The target is argininosuccinate lyase from Alphaproteobacteria.

Target sequence, possibly a single domain: MTLMMARTNHWTALLVGAAALLISTGAEAGSYRFNLHNSTSQYVITSFKTKENGVWSSNWLNSSIQPGETAVMEWNSDEGDCVVPFRVGWKGYETEQFQADWCKVTNIYMQDEGFTWD

Starting nanobody, numbered sequentially along the chain: QVQLVESGGGSVQPGGSLRLSCVVSGYTFGIDDIGWFRQVPGKGLEWVSGIDTDVDYPYYADSVKGRFTISQDNAKNTVYLQMNSLKPEDTAMYYCAAAKGVWRDSEKFPYWGKGTQVTVSS

Nothing here was measured: the structures and outcomes are all computed predictions.

Step 1 made the changes G101P/R104K in the nanobody's CDR3. G101 lay lightly against target F115, T116 and W117, while R104 formed salt bridges with target E96 and E113 and a backbone-to-backbone hydrogen bond with E113. The pair was predicted to be strongly deleterious, and the variant could not be placed reliably on the target. Proline restricts the backbone, and lysine keeps the charge but lacks arginine's broad hydrogen-bonding group. Either could have been responsible.

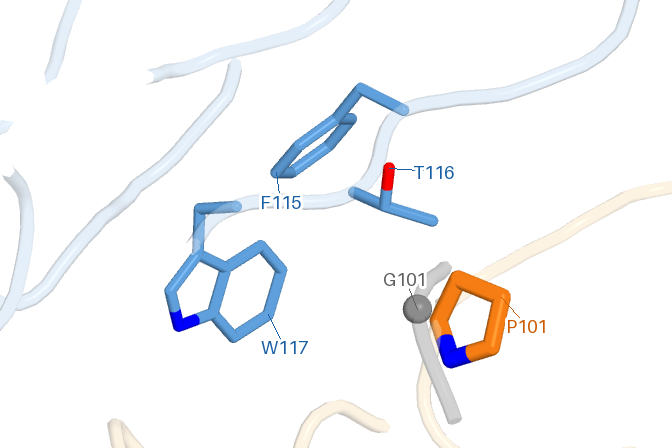
G101P near target F115, T116 and W117, with the variant laid onto the earlier pose and, as in all close-ups, the old side chain gray, the new one orange and target residues blue. These views use one predicted model apiece and draw its polar contacts as dashes; the text goes by what most predictions agree on, which may be fewer bonds.

Step 2 applied G101L/R104G to the starting design, replacing the same glycine beside target W117 and the arginine that paired with target E96 and E113. This variant came out far behind in the prediction, with no dependable binding geometry. Leucine may have crowded a tight turn, while glycine at 104 removed the positive charge and probably loosened the loop.

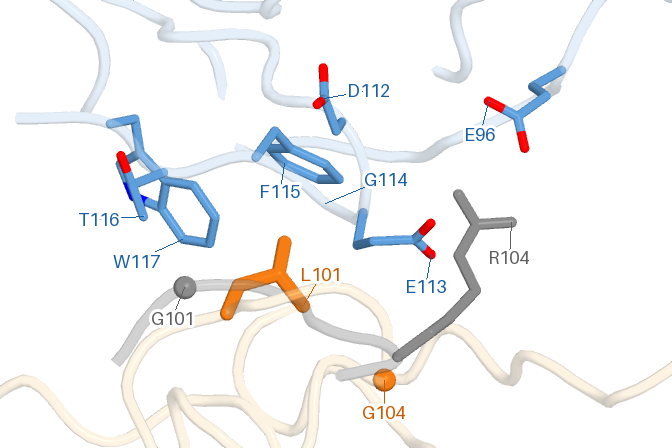
G101L/R104G laid onto the earlier pose, near target E96 and D112 through W117.

In step 3 the change was V102T. This CDR3 valine rested against target F115 and W117, and its backbone was hydrogen-bonded to that of F115. The substitution was predicted to destabilize the complex severely, leaving its arrangement uncertain. Threonine has nearly the shape of valine but swaps a methyl for a hydroxyl, so the likely cost was a polar group set against aromatic rings.

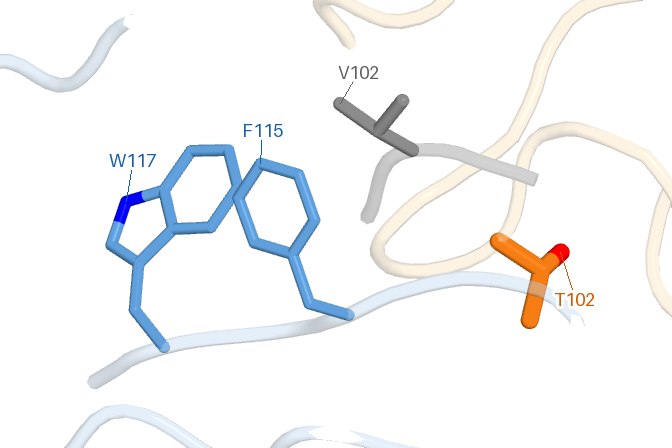
V102T laid onto the earlier pose, beside target F115 and W117.

Step 4 moved to CDR2 with Y59L, at a tyrosine that leaned on target F98. The change was expected to reduce affinity, and no trustworthy complex emerged. Leucine is hydrophobic but shorter, with neither a flat ring nor a hydroxyl, so it probably could not meet the target as tyrosine did.

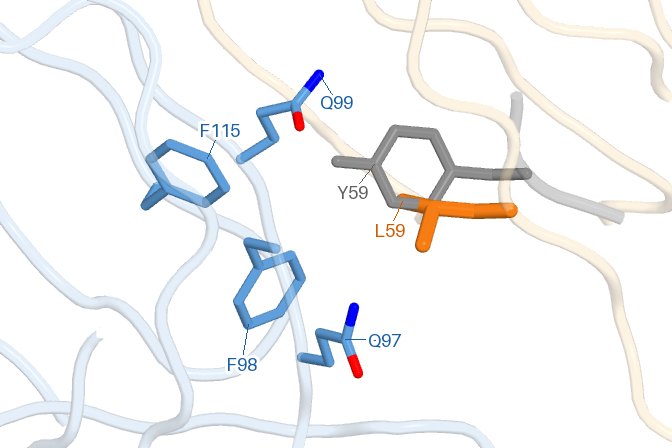
Y59L with target Q97, F98, Q99 and F115.

Step 5 combined W103R/R104Y in CDR3. W103 lay across target Q111, E113, G114 and T116, next to the arginine that bridged to target E96 and E113. Together the changes were predicted to be highly damaging, and the binding mode was unresolved. The loop still had an aromatic and a basic residue, but in reverse order. Their placement apparently mattered, although the two effects could not be separated.

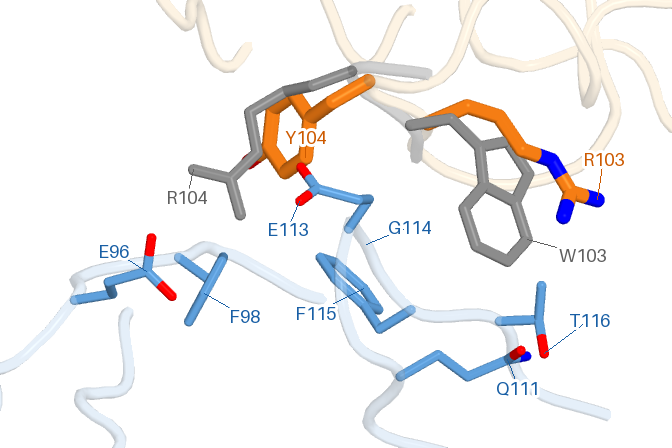
W103R/R104Y laid onto the earlier pose, among target E96, F98, Q111 and E113 through T116.

Step 6 tested Y59I, again at the tyrosine in contact with target F98. It came out far behind the running best, still the starting design, and the prediction settled on no clear placement. With both leucine and isoleucine faring poorly, hydrophobicity alone seemed insufficient here.

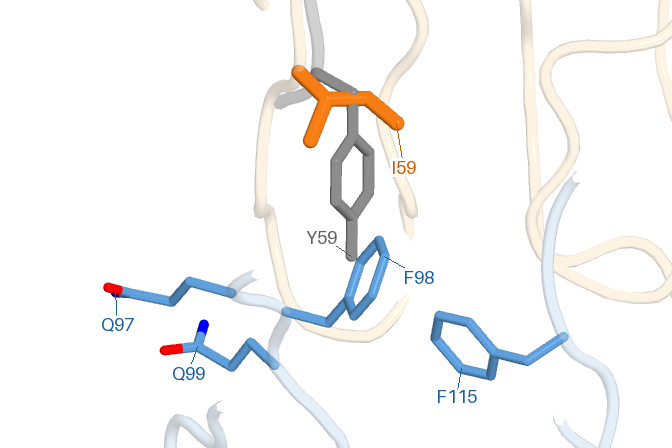
Y59I with target Q97, F98, Q99 and F115.

The changes in step 7 were R104A/D105W. Both CDR3 residues touched target E113, and R104 also reached target E96. A large drop in affinity was expected, and the modelled complex was unreliable. Alanine cannot pair with glutamates, and tryptophan is much bulkier than aspartate. Lost charge pairing was a plausible cause, but crowding at 105 may have contributed.

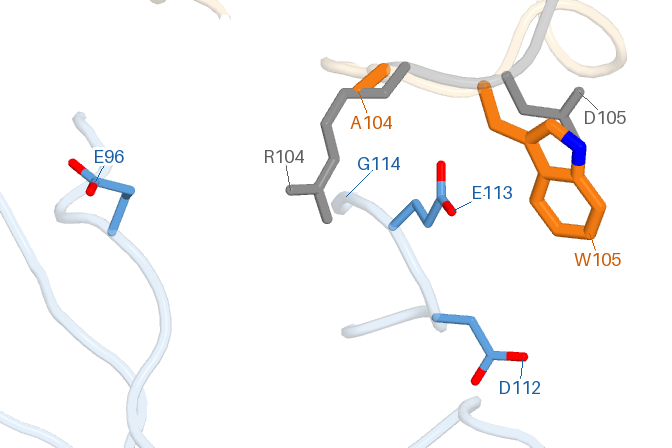
R104A/D105W near target E96, D112, E113 and G114.

Step 8 joined Y59L/V102W, altering the CDR2 contact with target F98 and the CDR3 contact with target F115 and W117. The combination was predicted to be strongly deleterious and yielded no convincing orientation. Y59L alone had been less damaging, which suggested that tryptophan added a penalty of its own, perhaps by overfilling a space suited to valine.

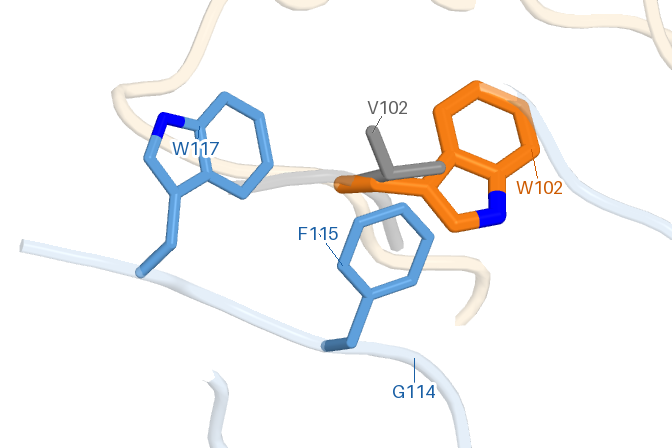
V102W laid onto the earlier pose, near target G114, F115 and W117.

Step 9 introduced V55I in CDR2. The valine sat against target V83, Q99, A100 and D101 and made a hydrogen bond to Q99 through its backbone. The change was predicted to be beneficial, and the variant became the running best. Isoleucine touched the same residues without that hydrogen bond, while nanobody Y59 gained one to the backbone of target Q99. Keeping a branched, nonpolar side chain probably preserved the fit, and the extra carbon may have shifted how the loop settled.

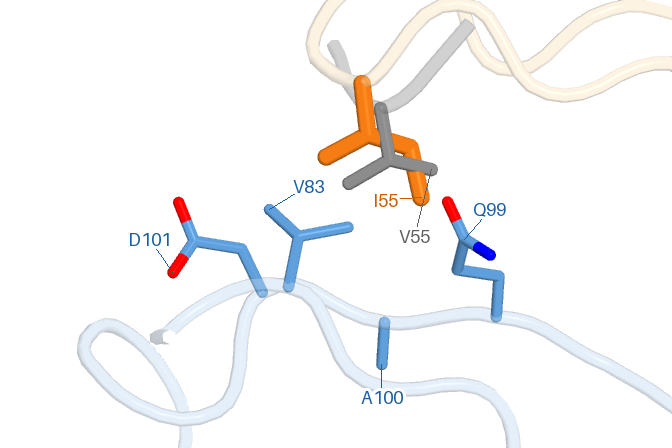
V55I against target V83, Q99, A100 and D101.

Step 10 added K100F to the design carrying V55I. This CDR3 lysine only grazed target T116 and W117. Phenylalanine was predicted to destabilize the complex greatly, and the nanobody's position became uncertain. So light a contact did not explain so large an effect, though the lysine may have helped shape the loop.

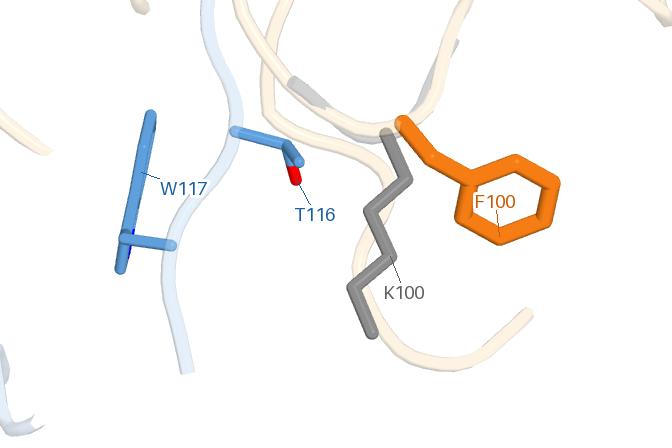
K100F laid onto the earlier pose, near target T116 and W117.

In step 11 the change was R104F. In the running best, this arginine formed a salt bridge with target E96 and a main-chain hydrogen bond with target E113. The variant fell far behind in the prediction, without a credible docked structure. Here position 104 was changed alone, giving direct evidence of its importance. An uncharged ring presumably could not replace arginine beside acidic side chains.

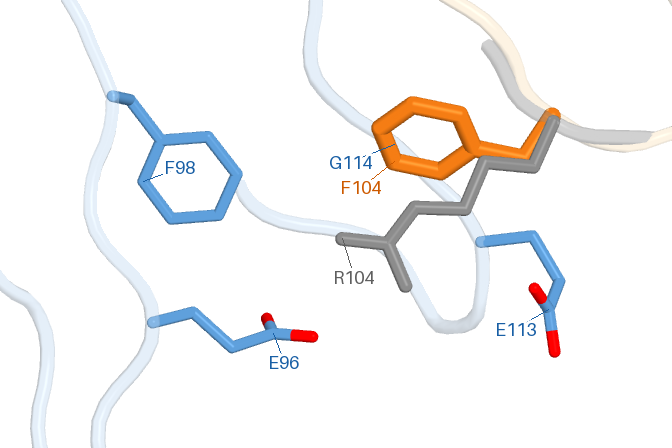
R104F laid onto the earlier pose, among target E96, F98, E113 and G114.

Step 12 paired D32W in CDR1 with K108M in CDR3. D32 rested against target W117, and K108 just brushed target Q111. The pair was expected to reduce affinity sharply, and no binding arrangement could be trusted. Both changes traded a charged residue for a hydrophobic one. Tryptophan may have been too large beside W117, but neither change was tested alone.

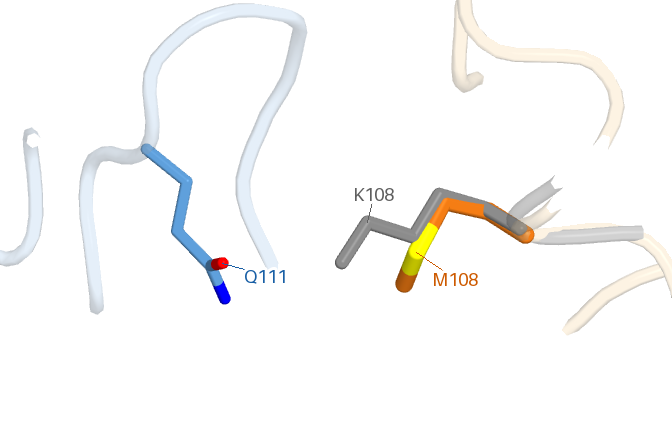
K108M laid onto the earlier pose, near target Q111.

Step 13 tried Y57L, at a CDR2 tyrosine lying along target F98 and Q99. Leucine was predicted to be very damaging, and the complex was poorly defined. As at position 59, a smaller aliphatic group probably could not reproduce the tyrosine's broad contact with this target strand.

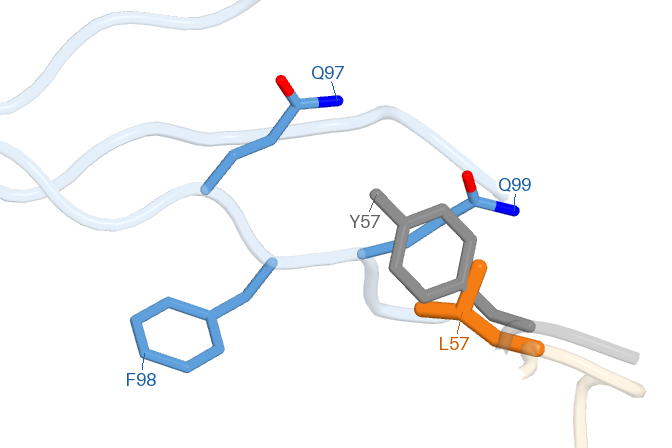
Y57L beside target Q97, F98 and Q99.

Step 14 made the change Y59S. By then the tyrosine both touched target F98 and hydrogen-bonded to the backbone of target Q99. The prediction put serine far behind the running best and gave it no reliable placement. Serine keeps a hydroxyl but holds it close to the main chain. Together with the leucine and isoleucine results, this suggested that the position needed the ring and its reach.

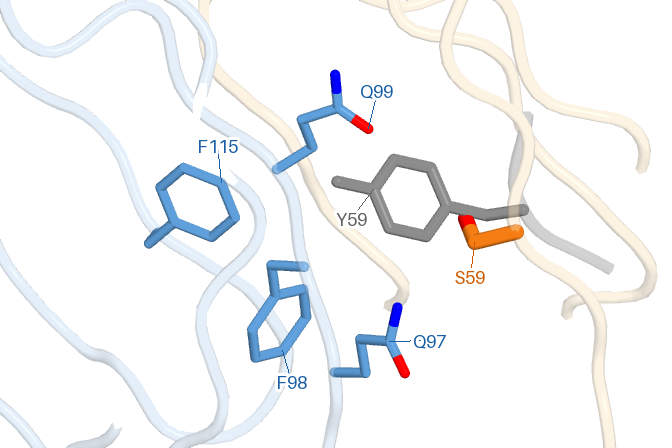
Y59S with target Q97, F98, Q99 and F115.

Step 15 was D32E, which lengthened the CDR1 side chain touching target W117 while keeping its charge. It was predicted to be deleterious. Glutamate still touched W117, but nanobody D54 lost both its salt bridge with target K104 and its close approach to the like-charged target D101. The longer side chain may have nudged the nanobody, although these opposing effects offered no clear explanation.

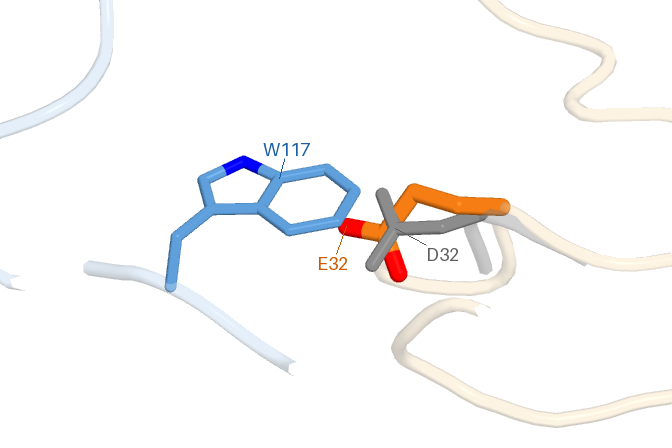
D32E beside target W117.

Step 16 introduced E107S, at a CDR3 glutamate with no consistent contact with the target. The change was predicted to be advantageous and joined V55I in the running best. Serine made no regular contact either, but nanobody W103 gained contact with target T116 and lost it with F115. The benefit was presumably indirect, perhaps from a resettled loop or from less negative charge approaching an acidic surface.

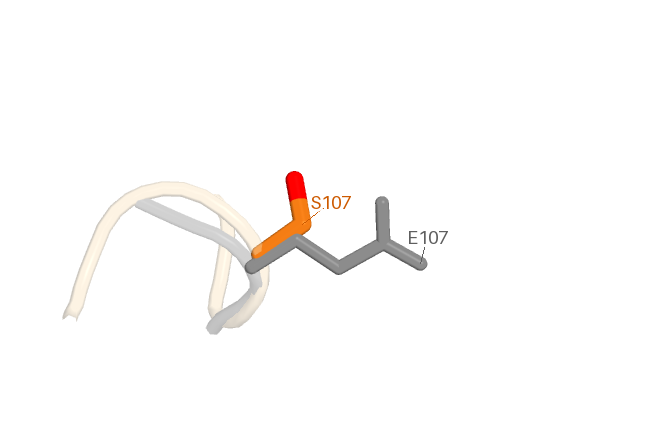
E107S, with no target residue close enough to be drawn.

Step 17 made the changes D54N/I55V in CDR2. D54 formed a salt bridge with target K104 but also lay near the negative target D101, and I55 touched target V83, Q99 and A100. The pair was expected to enhance affinity and became the running best. N54 had only a glancing contact with target W117, while the restored valine touched V83, Q99 and D101 and regained its backbone hydrogen bond to Q99. Relief of charge repulsion may have outweighed the lost salt bridge. However, isoleucine had come out ahead earlier and neither change was isolated here, so the credit belonged to the pair.

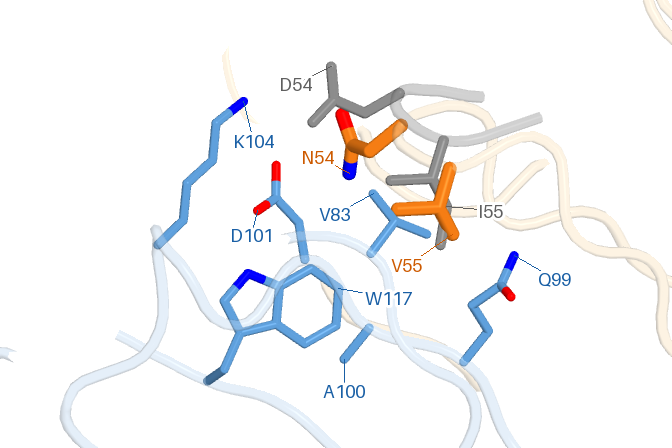
D54N/I55V among target V83, Q99, A100, D101, K104 and W117.

This design was the best overall. With position 55 back to valine, it differed from the start only by D54N/E107S, yet it came out far ahead in the prediction, with a confidently modelled interface.

Final sequence: QVQLVESGGGSVQPGGSLRLSCVVSGYTFGIDDIGWFRQVPGKGLEWVSGIDTNVDYPYYADSVKGRFTISQDNAKNTVYLQMNSLKPEDTAMYYCAAAKGVWRDSSKFPYWGKGTQVTVSS

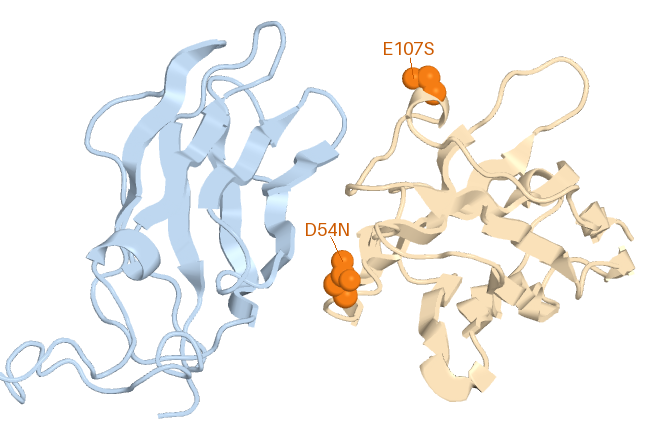
The whole final complex, with the target pale blue, the nanobody pale orange and the side chains that differ from the start shown as orange spheres.

The predictions favored a binder that engaged two stretches of this target. Along target Q97 to D101, they favored tyrosines at nanobody 57 and 59, both against target F98 and hydrogen-bonded to Q97 and the Q99 backbone, respectively. Nanobody 55 suited a branched hydrophobic residue, valine or isoleucine, next to target V83.

Along target Q111 to W117, they favored CDR3 backbone hydrogen bonds to E113 and F115, a compact nonpolar V102 against target F115 and W117, and R104 paired with target E96 and E113. Nanobody G101, W103 and D105 also lined this stretch, although they were only ever changed together with R104. Nanobody D32, beside target W117, did better than the longer glutamate.

The predictions went against replacing either tyrosine with a smaller residue, making 102 polar or bulky, giving up R104, or putting phenylalanine in place of nanobody K100. They favored keeping this core and trimming negative charge around it, with serine at 107 and with asparagine at 54 alongside valine at 55.